Redesigning a minibinder against a secreted protein from Nocardiaceae

The target is a Nocardiaceae secreted protein, or possibly one domain of it: MKRTISYLAATALFGAGLAVAAAPAQADPGPCQLGWSNVEPRSCAQNSFNLAPVFALGNGACVGMFSVGGTAFDGPLYQYSEAPGAAHAVVVRVIPGFSPIGTWGPQLLACDATAVVDWHNVDTGQRGSVSRFVPGWQRLGPTTIVADTGPGRVQLTVRTDGPSIPANAEVFVP

The starting binder is: DEVERRAKKLLKMLKKLVKKLKKAVKNGEDPSYLQPEAFYVFSQMEKILKENPEYHEFFKEAIKRMQ

Computed backbone of the complex, before any changes:
Amino acid sequence: MKRTISYLAATALFGAGLAVAAAPAQADPGPCQLGWSNVEPRSCAQNSFNLAPVFALGNGACVGMFSVGGTAFDGPLYQYSEAPGAAHAVVVRVIPGFSPIGTWGPQLLACDATAVVDWHNVDTGQRGSVSRFVPGWQRLGPTTIVADTGPGRVQLTVRTDGPSIPANAEVFVP
Amino acid sequence: DEVERRAKKLLKMLKKLVKKLKKAVKNGEDPSYLQPEAFYVFSQMEKILKENPEYHEFFKEAIKRMQ
């Protein structure tokens, strides 16, 4: 009859038990850059886009247009990027001023304004809004706004926090 | 003069555009239908500014008074 060694082991069972065999996590591909690269860091998976210019009432008694473009990317962006560490996101670049007649006309009057990026990831259902102050006339580069959207099809609206004609796009975030 | 007349006409159009934009936003309406007029007005203002750079201050001061 008998038995059973199965009763032995309380301590050993506790000690042995409980490593769940997880599948290995898929390794991230490491930091990337938005530019072209044959060397480190790798080029991100990315989709660049331009939007219609945003007509807006700026701060104070100001009327202006803002040039808007951006890039959707997998990331994480490397440490010397516009947004170090951002992943599965969109960087929106806003420049005060716009030349409606092309590259050879003077820029129109630029305004200070707060730009707002509203986003909707239609694959996840997540939504968000990110804003940043855009100084009017300046000689620095664009104002960068990062939307942490997650991967998927993302609908973007770029506007100001005041009266404006918004610009829209749908982009795929890798 | 002719440039001043053109500039004042564009500022009148811009003033109307600003009023329409404010109204649309106040009413919760999408102002996107105003985009062609906004583009036209700024295109014409840019043409004046290319030929007459001194009109930068003229437009800037007039726009300040629109609000």

All structures and binding effects described here are computed predictions, and none is an experimental finding.

1. The first variant changes the binder's L to F at position 14, F to A at 39 and K to M at 60. L14 touches target F55, F39 meets target F98 and P100, and K60 has no steady partner. The variant is expected to be a much weaker binder, so the starting design remains the incumbent, the best so far. F14 adds target V63 and L109 and M60 reaches target P106 and L108, but A39 loses contact, the binder shifts and a hydrogen bond to target S99 disappears. The new packing may not repay those losses.

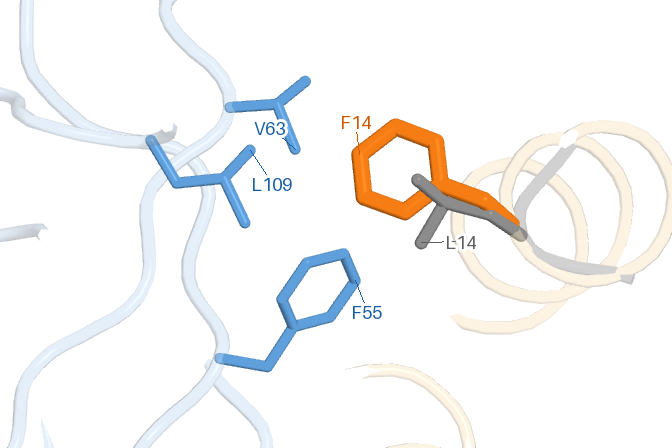
L to F at position 14, with the old binder overlaid on the new pose: old side chain gray, new one orange, and target F55, V63 and L109 blue. The close-ups each come from a single predicted structure, whose polar contacts are dashed; only those that persist from model to model count as bonds in the text.

2. Next come V to Y at position 25, Q to F at 35 and E to N at 46. V25 touches target P163, Q35 grazes target A52, P53 and I165, and E46 hydrogen-bonds to target S99 and the I101 backbone. A far weaker binder is expected. No reliable bound arrangement emerges, so the cause is uncertain, though neutral asparagine may accept those hydrogen bonds less well.

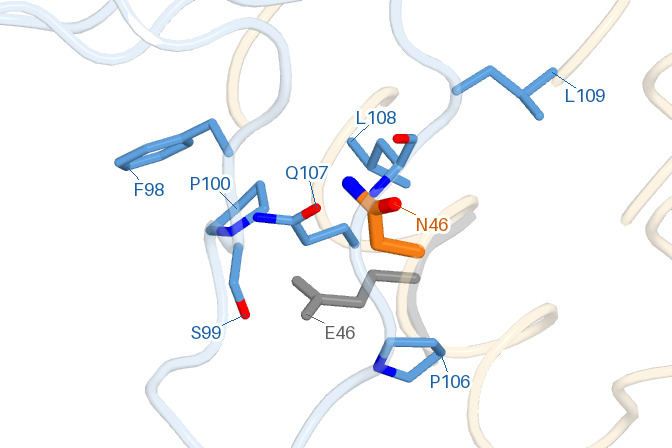
E to N at position 46, overlaid on the incumbent's pose near target S99, P100 and P106.

3. This variant changes L to F at position 14, L to Q at 21 and F to Y at 59. Both leucines touch target F55, L21 also meets target L57, P163 and S164, and F59 lacks a steady partner. It is expected to be a much weaker binder. Its placement is uncertain, but polar glutamine plausibly suits the greasy patch poorly.

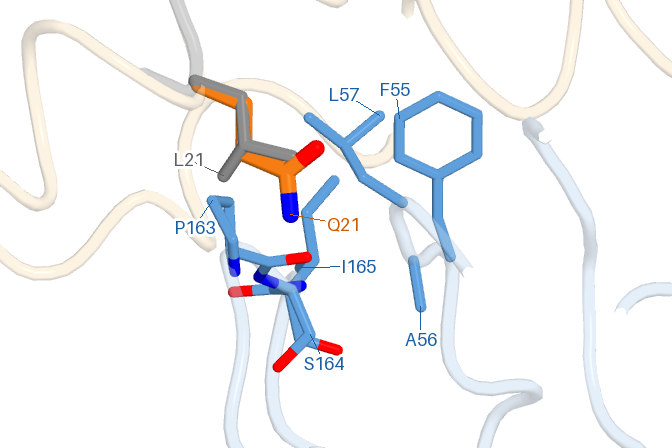
L to Q at position 21, overlaid on the incumbent's pose beside target F55, L57 and P163.

4. The replacements are L to W at position 34, A to L at 38 and K to D at 60. L34 brushes target I165, A38 rests against target F55, and K60 makes no lasting contact. The expectation is a far weaker binder. Without a dependable complex, crowding by the larger side chains is only a guess.

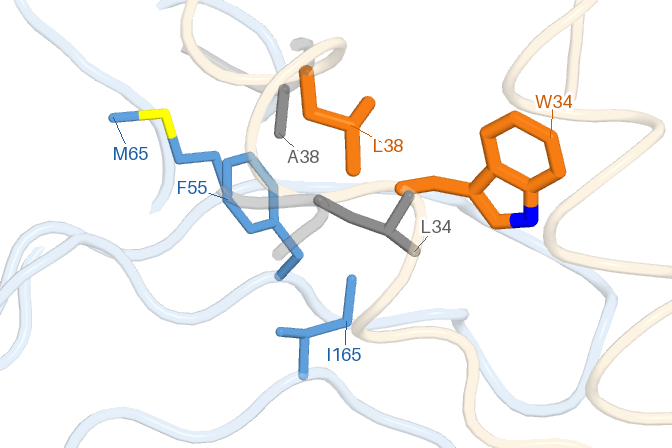
A to L at position 38 and L to W at 34, with target F55, M65 and I165.

5. Here D goes to S at position 30, P to Y at 31 and K to W at 60. Of the old residues, only P31 engages the target, at I165 and P166. This variant is expected to be a much weaker binder. It cannot be placed reliably; removing the rigid proline may loosen the binder's loop.

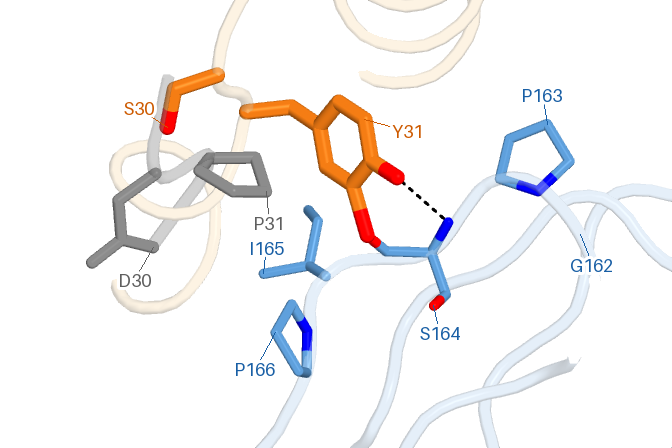
P to Y at position 31 and D to S at 30, with target P163, I165 and P166.

6. This variant takes L to Y at position 14, L to P at 21 and F to I at 42. All the old residues touch target F55, and F42 also covers target V63, G64 and M65. A much weaker binder is expected. No trustworthy contacts are available, although proline probably disrupts the first helix.

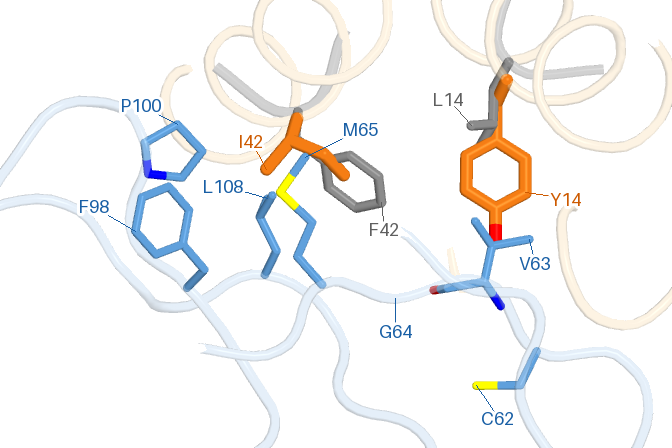
F to I at position 42 and L to Y at 14, overlaid on the incumbent's pose near target V63, G64 and M65.

7. The replacements are E to D at position 46, H to L at 56 and Q to F at 67. E46 hydrogen-bonds to target S99 and I101, H56 grazes target P106, and Q67 touches target A61. Expected to be a stronger binder, this variant becomes the incumbent. D46 keeps the S99 bond but loses the backbone bond to I101. L56 meets target Q107 and L108, while F67 spreads over target L57, A61, C62 and V63. Broader nonpolar packing probably helps, though no single replacement can be credited.

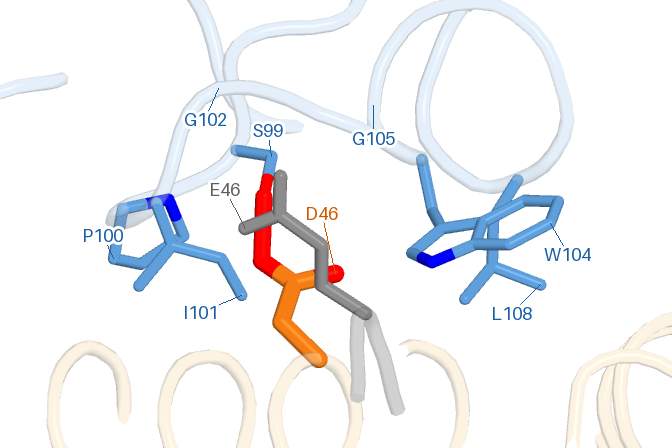
E to D at position 46, with target S99, P100 and I101.

8. Next are L to K at position 14, L to Y at 34 and F to W at 42. In the new incumbent, L14 touches target F55, L34 meets target I165, and F42 sits among target F55, V63, M65, P100 and L109. The result is expected to be a far weaker binder. Its position is unresolved; a buried charge or an oversized tryptophan could be responsible.

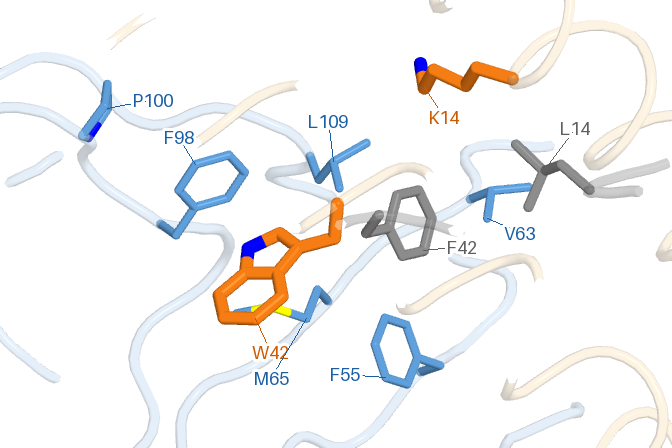
F to W at position 42 and L to K at 14, with target F55, V63 and M65.

9. This variant changes S to G at position 32, L to N at 34 and L to A at 49. S32 skims target I165 and P166, L34 touches I165, and L49 leans on target W104 and L108. The prediction is a much weaker binder. No convincing complex forms, perhaps because nonpolar surface is lost and glycine destabilizes the second helix.

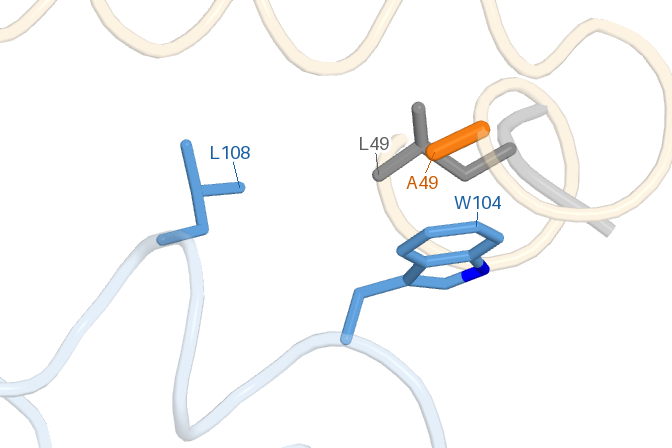
L to A at position 49, overlaid on the incumbent's pose beside target W104 and L108.

10. Now S goes to T at position 32, F to M at 42 and M to L at 45. S32 skims target I165 and P166, F42 occupies the patch around target F55 and M65, and M45 grazes target L108. The variant is expected to be a stronger binder and takes over as incumbent. M42 keeps target F55, V63, M65 and L109, trading P100 for G64. T32 remains a glancing contact, and L45 has no steady partner. Flexible methionine may fit the patch better, but its effect is not isolated.

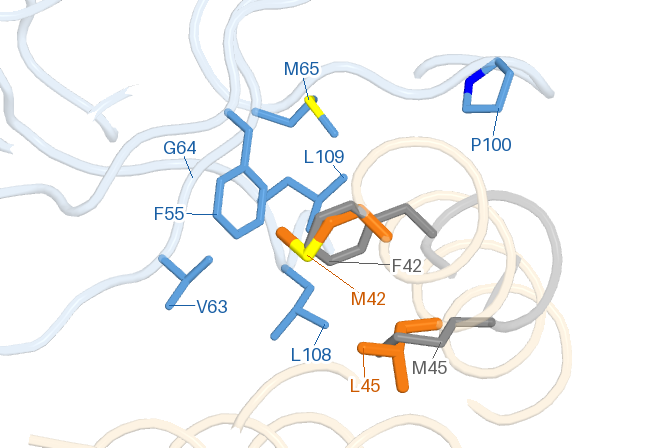
F to M at position 42 and M to L at 45, with target F55, V63, M65 and L108.

11. The replacements are V to I at position 18, E to K at 29 and F to E at 58. Only V18 has a steady partner, target L57. Predicted binding is essentially unchanged, and the incumbent stays. I18 adds target V63, while K29 and E58 stay off the interface, which may explain why their charges are tolerated.

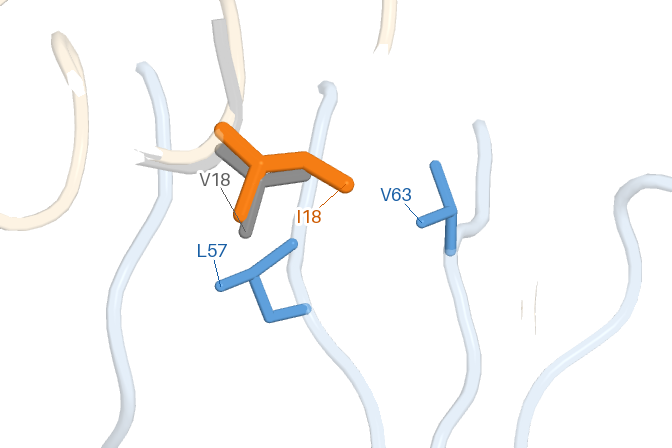
V to I at position 18, with target L57 and V63.

12. This variant takes A to K at position 38, M to S at 42 and D to S at 46. A38 and M42 lie against the target's F55 patch, and D46 hydrogen-bonds to target S99. It is expected to be a far weaker binder. Its placement is unreliable, but charged and polar groups probably match that patch poorly.

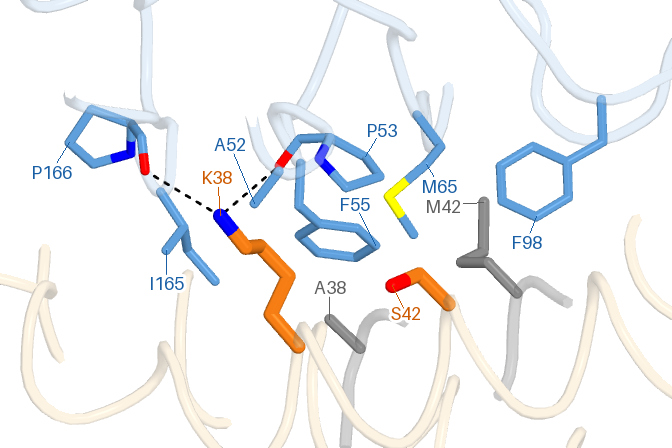
A to K at position 38 and M to S at 42, with target F55, M65 and F98.

13. Next come K to I at position 22, L to M at 34 and M to K at 42. K22 touches target L57, L34 brushes target I165, and M42 covers target F55, V63, G64, M65 and L109. A much weaker binder is expected. I22 and M34 keep their partners, but K42 now lies against target P53, M65 and F98, the binder shifts, and D46 loses its bond to target S99. The nonpolar patch likely disfavors lysine's charge.

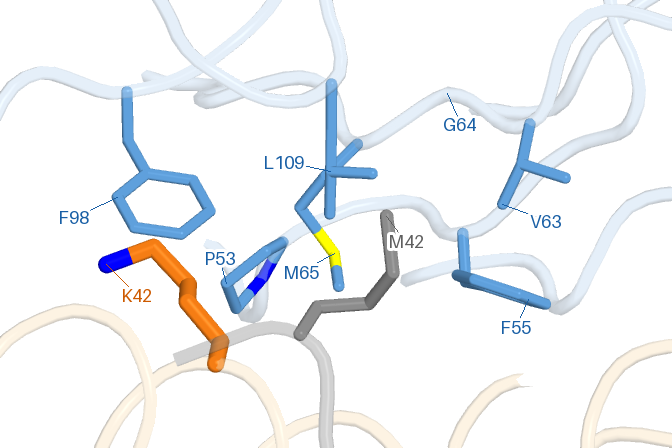
M to K at position 42, with target P53, F55, M65 and F98.

14. Here V goes to F at position 18, K to L at 50 and F to V at 59. V18 touches target L57, K50 hydrogen-bonds to target S99 and the W104 backbone, and F59 meets target L108. This variant is expected to be a much weaker binder. F18 gains no partner, L50 moves to target L108, and V59 only grazes target L109. Leucine cannot supply lysine's hydrogen bonds, which plausibly compounds the packing lost at 59.

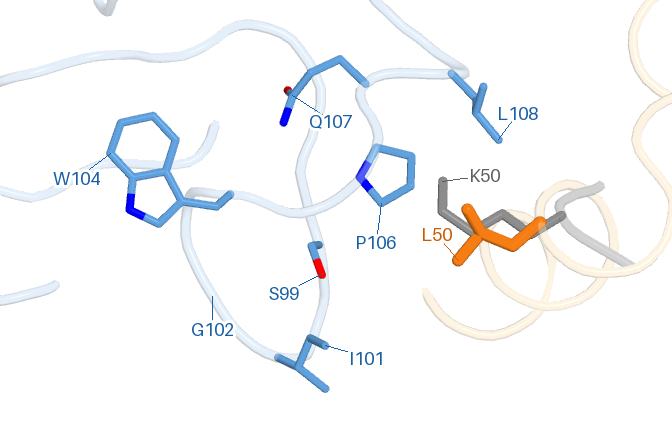
K to L at position 50, with target S99, W104 and L108.

15. The replacements are L to I at position 14, L to M at 56 and F to Y at 59, where the old residues touch target F55, P106 and L108, respectively. A comparable binder is expected, so the incumbent stays. I14 meets target V63, M56 meets target L108, and Y59 touches target L109 and hydrogen-bonds to the V63 backbone. These gains may merely offset lost packing, including that of binder L49.

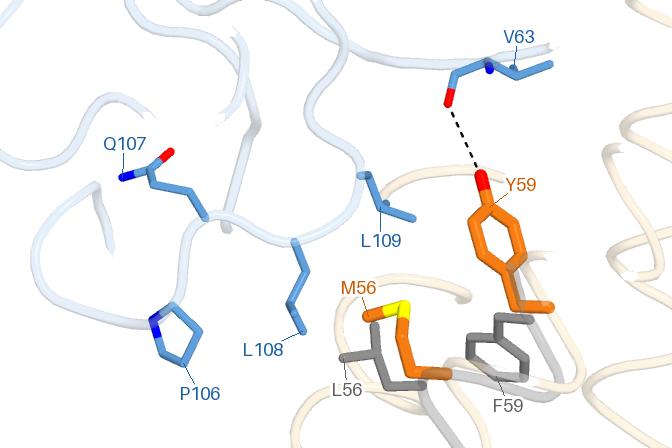
F to Y at position 59 and L to M at 56, with target V63, L108 and L109.

16. This variant changes L to M at position 34, F to W at 59 and K to Y at 64. L34 brushes target I165, F59 rests on target L108, and K64 grazes target A61. It is expected to be a weaker binder. M34 changes little and Y64 settles against A61, but binder W59 and I63 both lose target L108, suggesting that tryptophan fits poorly here.

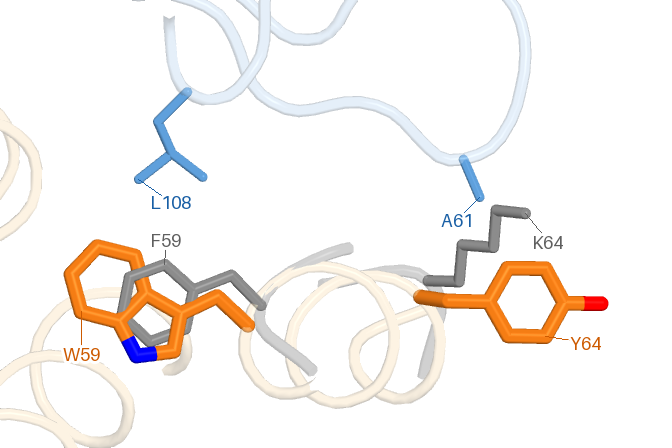
F to W at position 59 and K to Y at 64, with target A61 and L108.

The best design is variant 10, which carries T32, M42, L45, D46, L56 and F67 and is expected to be a much stronger binder than the start: DEVERRAKKLLKMLKKLVKKLKKAVKNGEDPTYLQPEAFYVMSQLDKILKENPEYLEFFKEAIKRMF

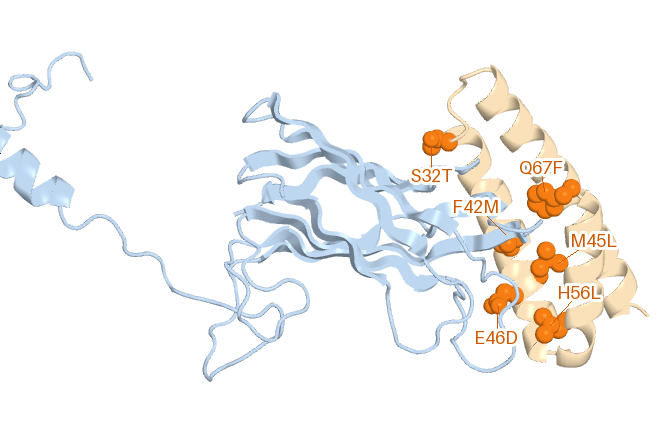
The final complex, with the target pale blue, the binder pale orange and side chains that differ from the start as orange spheres.

The predictions favor nonpolar coverage of the target's strands around F55, L57, V63 and M65: leucine at binder positions 14 and 21, small alanine at 38, methionine at 42 and phenylalanine at 67. Along the target's loops, they favor keeping binder P31 against I165 and P166, binder F39 against F98, and binder L49, L56 and F59 around P106 and L108. Target S99 appears to want hydrogen-bond partners, supplied by binder D46 and K50.

They disfavor variants that put charged or polar groups on the F55 patch, add bulk at binder positions 34, 38 or 42, or introduce proline or glycine into helices. Because the replacements come in groups, each single-position preference remains an inference.